Supplementary Note: Sequential side-chain swaps in a nanobody modelled against a chalcone isomerase-like protein

The target was a chalcone isomerase-like protein from Betaproteobacteria, and the binder was a nanobody of 115 residues. All structures and outcomes in this note were computed, not measured: each verdict reflects how favorably a model judged the predicted interface, and whether any of these proteins binds in reality is unknown. Residues are numbered sequentially along each chain shown, not by an antibody scheme.

Target sequence: MFRPISQLSLMRLVFAWLMSSAVFATTYGIGDVRFEDSATVFGQKLILNGAAASNILSAKSTVVALYLSKKQNTQEGVANLAGAKRISLIALREISSKDLGNVLMDRIRQNATQDEINSNVLQIVQIGGIFGTVPRLKKDDVVHIDWNPAKKQTEFRLNDKLLGEQIQGESFFGMFTKVWLGPKVREKTRAGLLGQGDPLEVVAP

Starting nanobody sequence: QVQLVESGGALVQPGGSLRLSCAASGFAVRGYSMRWYRQAPGKEREWVAGMSPNGGDTSYEDSVKGRFTISRDDARNTVYLQMNSLKPEDTAVYYCNVLTVQGYWGQGTQVTVSS

This is the structural model for those sequences.
Amino acid sequence: MFRPISQLSLMRLVFAWLMSSAVFATTYGIGDVRFEDSATVFGQKLILNGAAASNILSAKSTVVALYLSKKQNTQEGVANLAGAKRISLIALREISSKDLGNVLMDRIRQNATQDEINSNVLQIVQIGGIFGTVPRLKKDDVVHIDWNPAKKQTEFRLNDKLLGEQIQGESFFGMFTKVWLGPKVREKTRAGLLGQGDPLEVVAP
Amino acid sequence: QVQLVESGGALVQPGGSLRLSCAASGFAVRGYSMRWYRQAPGKEREWVAGMSPNGGDTSYEDSVKGRFTISRDDARNTVYLQMNSLKPEDTAVYYCNVLTVQGYWGQGTQVTVSS
């Protein structure tokens, strides 16, 4: 039987210890969007590689962030890096999910090699199905696109709820990064995600 | 560690008032968009109110406009939801949320509006 005083003392000591030993994580910003310097994805700690405003769907309608197990400054480095990977897409306004899915597929076709496209035909079509499961994204909605290296799967989540089925295949995620890192992407977007753009706003603790 | 701890939920009669608190640790609330959500039984979690990082812009879901007010106390690192003219439809678990890419939620506080 726990004594009331010892339970309260333990809870307060644990809470105080966590508060006093907690290091405020550095957070970066673009407008009102805030990016933690790390994330845990499939049990692996990832670090923020970079972030940028994106004009996917024309006007600056989204912000994108890239989380990796270690820093990479080229698309090839990102694609070849071992471990889990996360692309986070943050809606700055209401966005038709169908339109987003179509633009993602079009951007893959514009930026991926023909070999990549040929190897991923069914997977590219699956993007449309994934975004067909909801009618729209609202302002501040977050889509995580996660690479699971153990299962060789790419996973889409809207506000941490699984969106459609996982996309199977070892090469899909690397190809998908070309939506923001490919040769026809605006330099400011690509450089921002590769940690080579203008410094992100540091949000004071 | 980022933590959000809601408090202040209670049983209240229709027309009554409550103030909810969200104590934050691991970050300073003044630098982030802070939001309140609620979830009624059998319904999806819905956005209720939000405040911009500088505190100057607030916004509300239509059904609560004029009745609810979001505010914050930077010195206490706490966000509030003042709820006035409460209705049975406001019965829900209320959650505090900080808008970051990874996102953090509190465990919620129960508000029940009933005679």

In the starting model, the nanobody sat against strands and neighboring loops of the target, using mainly CDR1 and CDR3. In CDR3, V101 paired backbone to backbone with target R34 and packed on target F35 and I90, while T100, Q102, G103 and Y104 gathered around target E36. In CDR1, Y32 packed on target T27, R34 and V203, and R35 formed a salt bridge with target D140. From CDR2, P53 packed on target D32 and R34. Each mutant below was built from the best design so far and compared with it.

1. The first mutant carried Y32R in CDR1. Y32 hydrogen-bonded to target T27 and packed on target T27, R34 and V203, so the swap exchanged an aromatic ring for a long, positively charged chain. The mutant was far less likely to bind, by the model, and Y32 was kept. R32 could not be placed with confidence, so its contacts are unknown. The likeliest reason is the loss of tyrosine's packing surface.

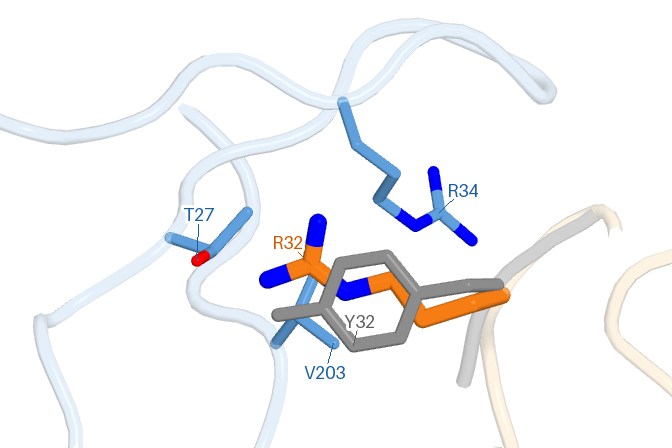
Close-up of Y32R laid onto the earlier design's pose, with the old side chain in gray, the new one in orange and target residues T27, R34 and V203 in blue. Only one of the repeated predictions is pictured each time, with dashes for its possible hydrogen bonds; the text goes by what most predictions agree on, which may be fewer bonds.

2. The second mutant carried Y104F in CDR3, which removed only a hydroxyl group. Y104 had packed on target E36. The swap was predicted to be tolerated, with no real change, and Y104 stayed in the best design so far. F104 kept no steady contact with the target, which suggests that the original packing on E36 contributed little to the predicted binding.

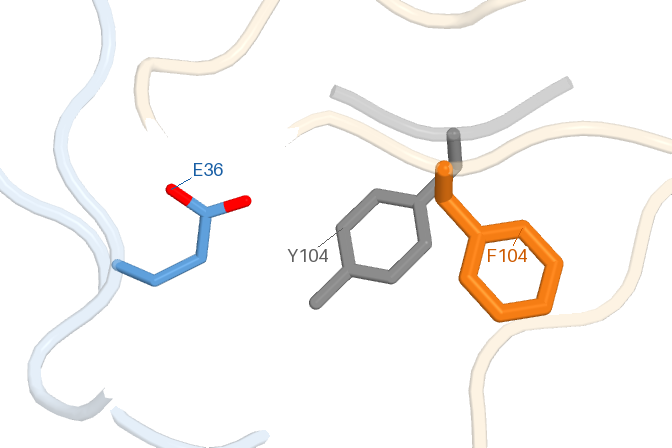
Close-up of Y104F near target residue E36.

3. The third mutant combined G26R/Y32D/Y104H. G26, in CDR1, had made only a glancing contact with target F24; Y32 held its place against target T27, R34 and V203; and Y104 packed on target E36. Together the swaps were predicted to be severely damaging, and none was carried forward. None of the three new side chains had a reliable position. The combination cannot assign blame, but replacing Y32 with a small acid again removed the aromatic surface, a probable contributor given the result for Y32R alone.

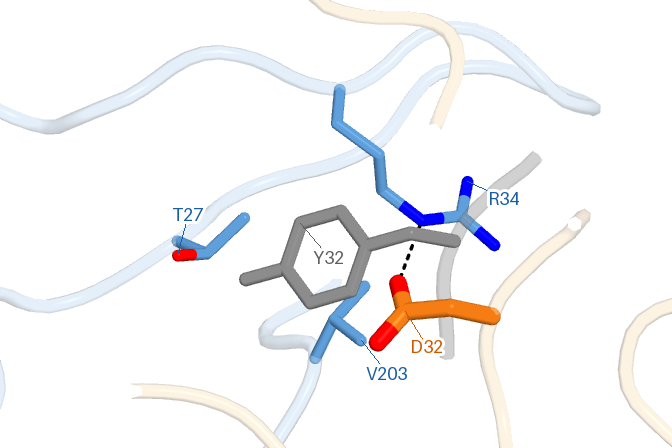
Close-up of Y32D, one of the three swaps in this mutant, with target residues T27, R34 and V203.

4. The fourth mutant joined G26Q/P53F/V101T. G26 grazed target F24, P53 packed on target D32 and R34, and V101 packed on target F35 and I90 while its backbone bonded to target R34, E36 and H144. The mutant was less likely to bind, by the model, and the best design so far was unchanged. F53 still packed on D32 and R34. T101 kept the backbone bonds and added hydrogen bonds to target E36 and Y67, but it no longer packed on I90. The whole pose also shifted, costing Y32 its packing on V203 and Q102 its hydrogen bond to target R86. Placing a more polar side chain among hydrophobic neighbors may have hurt, though the three swaps cannot be separated here.

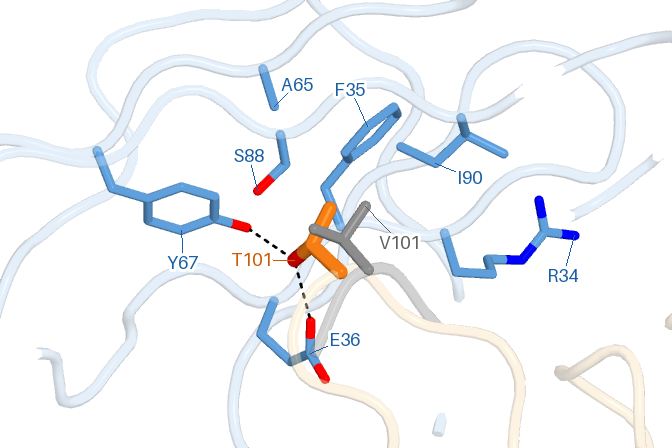
Close-up of V101T, one of the three swaps in this mutant, with target residues R34, F35, E36, A65, Y67, S88 and I90.

5. The fifth mutant brought together Y32H/S33A/R35W, all in CDR1. Y32 contacted target T27, R34 and V203, S33 only grazed target D32, and R35 formed the salt bridge with target D140. A steep predicted loss followed, and all three original residues were retained. No new side chain was placed with confidence. Tryptophan has no charge with which to replace the R35 salt bridge, and histidine is smaller than tyrosine; either change could have contributed, and the mutant does not tell them apart.

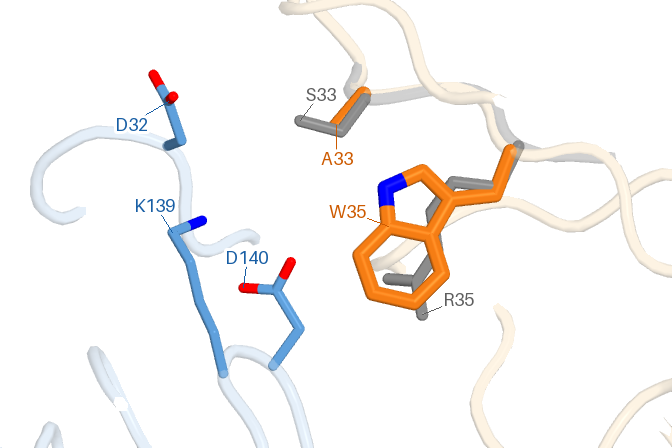
Close-up of S33A and R35W laid onto the earlier design's pose, with target residues D32, K139 and D140.

6. The sixth mutant carried P53D in CDR2, putting an acid where proline had packed on target D32 and R34. It was less likely to bind, by the model, so P53 remained. D53 did gain a salt bridge with target R34, but it also lay close to target D32, which carries the same negative charge. Repulsion between the two acids probably outweighed the new attraction.

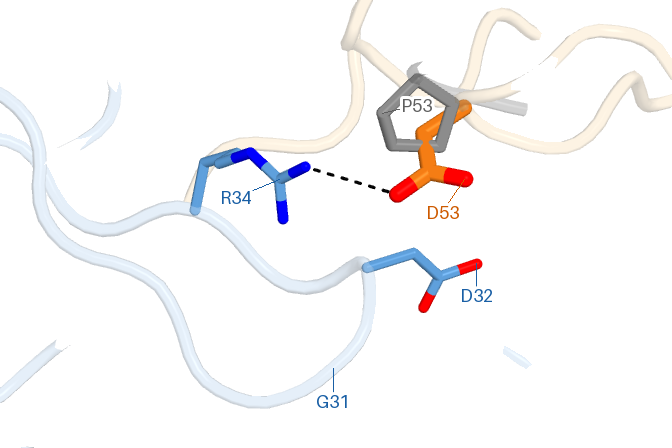
Close-up of P53D with target residues D32 and R34.

7. The seventh mutant changed the same position to a small, neutral residue, P53A. Proline's packing on target D32 and R34 was again what stood to be altered. This swap was predicted to be advantageous, and A53 was carried into the best design so far. A53 still packed on D32 and gained a backbone hydrogen bond to it, while the packing on R34 disappeared. The new bond may have more than compensated for the smaller contact surface.

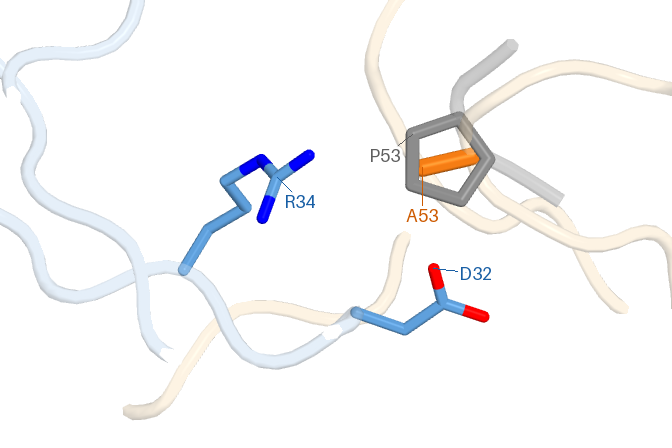
Close-up of P53A with target residues D32 and R34.

8. The eighth mutant combined G31Y/S33K/A53P. G31 made a backbone hydrogen bond to target R34, S33 barely reached target D32, and A53 had its backbone bond to and packing on D32; the last swap restored the original proline. The set brought a predicted gain, and all three swaps were carried forward. Y31 kept the backbone bond and added packing on target V203 and A204. K33 formed a salt bridge with target D140, despite lying near the like-charged target K139, while R35 lost its own bridge to D140. P53 packed on D32 and R34 once more, and Q102 lost its hydrogen bond to R86. The new aromatic packing and the lysine bridge are plausible sources of the gain, but the mutant does not show how much each swap contributed.

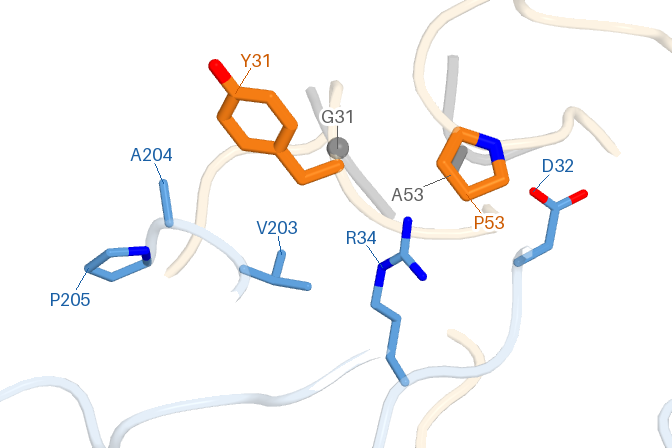
Close-up of G31Y and A53P, two of the three swaps in this mutant, with target residues D32, R34, V203, A204 and P205.

9. The ninth mutant carried K33D, reversing the charge of the new CDR1 lysine. K33 had been bridging to target D140, with target K139 nearby. The mutant was far less likely to bind, by the model, and K33 was kept. D33 had no dependable position. The simplest inference is that an acid cannot replace the bridge to D140 and would instead be repelled by it.

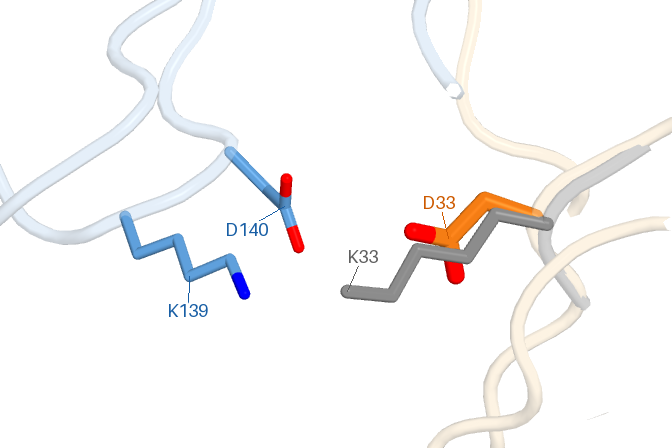
Close-up of K33D laid onto the earlier design's pose, with target residues K139 and D140.

10. The tenth mutant joined F27V/Y32Q/K33W in CDR1. F27 packed on target F24, Y32 packed on target F24, T27, R34 and V203 and hydrogen-bonded to T27, and K33 held its bridge to D140. The combination was predicted to be strongly damaging and was set aside. V27 only grazed F24; Q32 kept the bond to T27 but not the packing; W33 turned to target D32, packing on it and bonding to its backbone, and the D140 bridge was gone. The pose shifted too. Some contacts appeared elsewhere, including Q102 with R86 and Y104 with E36, but they did not rescue the mutant. Lost aromatic packing and a lost charge pair are both likely causes, in unknown proportion.

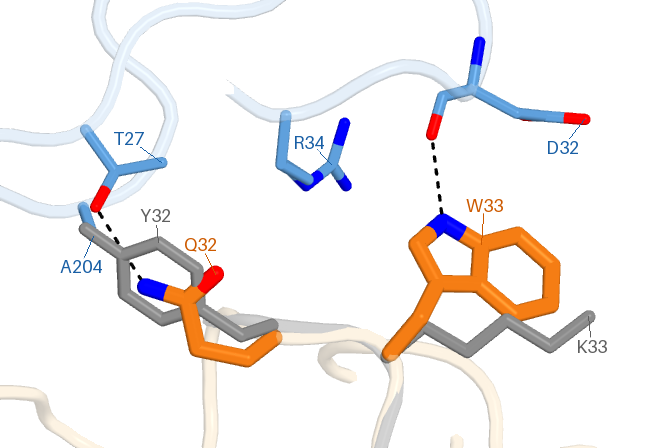
Close-up of Y32Q and K33W, with the old binder laid onto the new pose, and target residues T27, D32, R34 and A204.

11. The eleventh mutant carried S52R in CDR2, placing a positive charge where serine had only brushed against target D32. The swap was predicted to be neutral, and S52 stayed. R52 packed on D32 and formed a salt bridge with it, yet this brought no clear benefit. The contacts alone do not explain why.

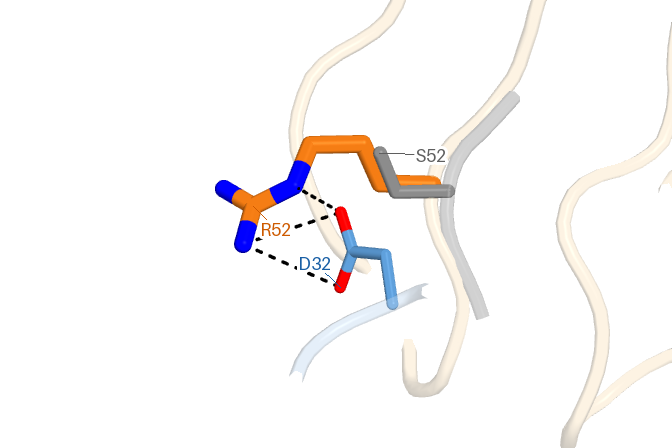
Close-up of S52R with target residue D32.

12. The twelfth mutant carried Y31D. Y31 packed on target V203 and A204, and its backbone bonded to target R34. A predicted loss resulted, and Y31 was retained. D31 kept the backbone bond and some packing on V203 but no longer packed on A204, and Q102 regained its hydrogen bond to R86. The acid offers less nonpolar surface to these small hydrophobic residues, which probably accounts for the loss.

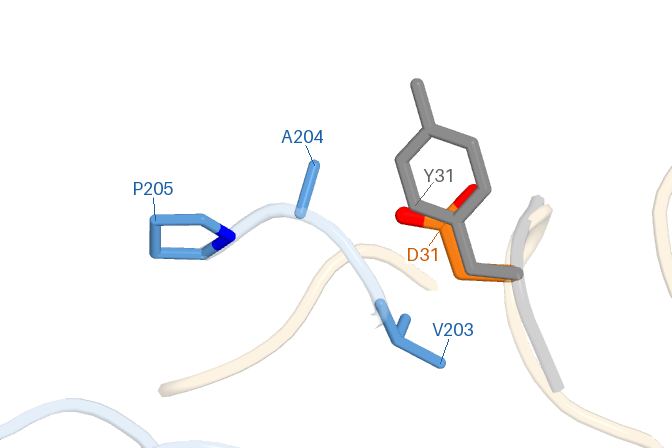
Close-up of Y31D with target residues V203, A204 and P205.

13. The thirteenth mutant carried A28N in CDR1. A28 paired backbone to backbone with target P205. The outcome was essentially unchanged, and A28 was kept. N28 merely grazed P205, and V101 lost its backbone bond to target E36. The model seemingly placed little weight on these bonds.

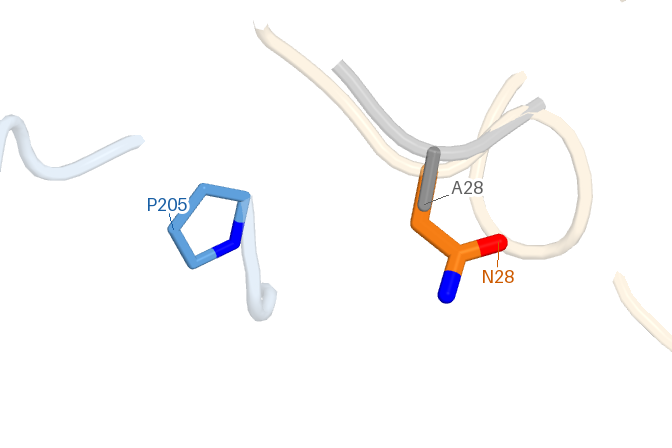
Close-up of A28N with target residue P205.

14. The fourteenth mutant carried V101L, lengthening a hydrophobic side chain in CDR3. V101 packed on target F35, Y67, S88 and I90, and its backbone bonded to target R34, E36 and H144. The swap was predicted to be advantageous, and L101 entered the best design so far. L101 kept the backbone bonds to R34 and H144 and the packing on F35, S88 and I90, but gave up the contact with Y67 and the bond to E36. Nearby, L99 began packing on I90. The larger nonpolar side chain probably suited this hydrophobic patch better.

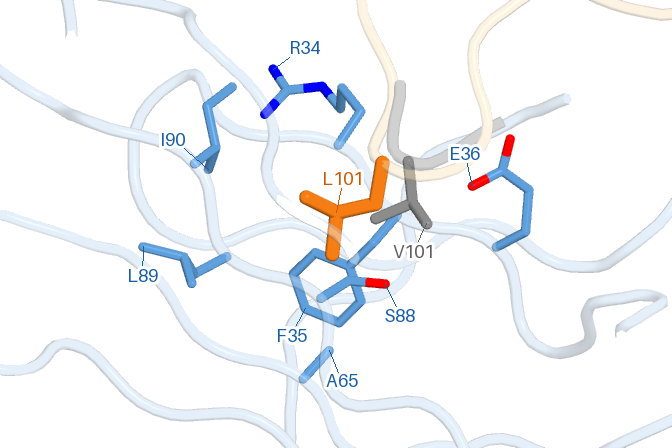
Close-up of V101L with target residues R34, F35, E36, A65, S88, L89 and I90.

15. The fifteenth mutant carried G26Q, this time alone. G26 only skimmed target F24 and P205. The swap was predicted to be tolerated, with no meaningful change, and G26 stayed. Q26 touched target A22, V23 and F24 just as lightly, which fits a position at the margin of the interface.

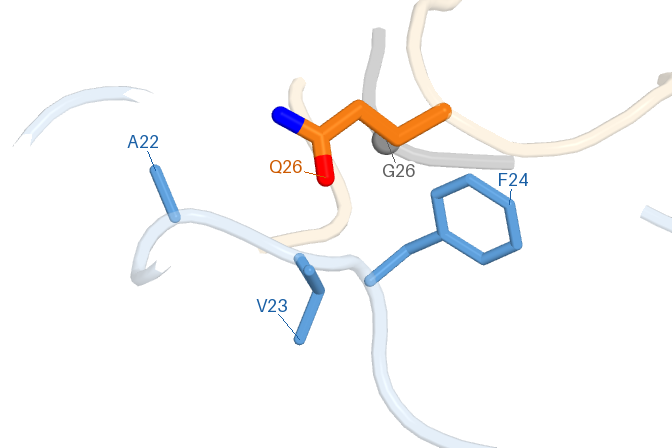
Close-up of G26Q with target residues A22, V23 and F24.

The best design overall was therefore the one reached with V101L. It differed from the start by G31Y, S33K and V101L, with proline back at position 53, and was far more likely to bind than the starting design, by the model.

Final nanobody sequence: QVQLVESGGALVQPGGSLRLSCAASGFAVRYYKMRWYRQAPGKEREWVAGMSPNGGDTSYEDSVKGRFTISRDDARNTVYLQMNSLKPEDTAVYYCNVLTLQGYWGQGTQVTVSS

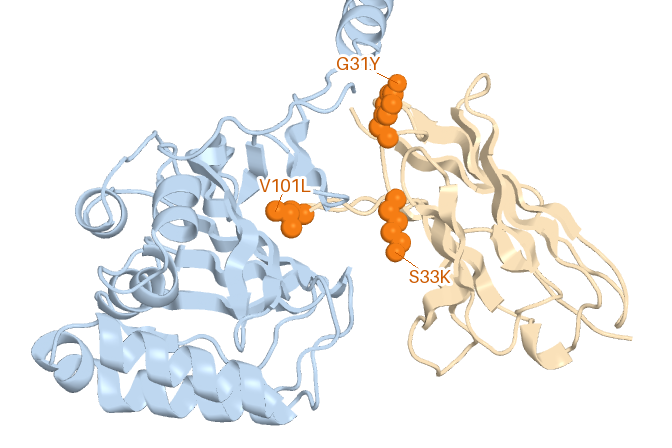
The whole final complex, with the target in pale blue, the binder in pale orange and the side chains that differ from the start as orange spheres.

Taken together, the predictions favored a binder that met this target with aromatic residues in CDR1, a positive charge facing D140 and a hydrophobic residue at the center of CDR3. Position 32 favored tyrosine, which packed beside target T27 and R34: arginine alone was strongly unfavorable, and aspartate, histidine and glutamine all appeared in mutants that fared badly, though alongside other swaps. Position 31 favored a tyrosine against target V203 and A204 over an acid. Position 33 favored lysine, paired with target D140, over aspartate; tryptophan also fared badly there, but only in combination.

Position 101 favored a nonpolar side chain against target F35 and I90, with leucine preferred to valine. Threonine was tried only with other swaps, so the case against it is weaker. Position 53, beside target D32, favored a small, neutral residue, alanine or proline, and disfavored aspartate; phenylalanine was tested only in a losing combination. Positions 26, 28, 52 and 104 tolerated single swaps, which makes them less promising places to seek improvement. The clearest things to avoid were acids facing target D32 or D140 and the loss of the tyrosine at position 32. The neutral result for S52R adds a caution: a new salt bridge in a model does not guarantee a better predicted binder.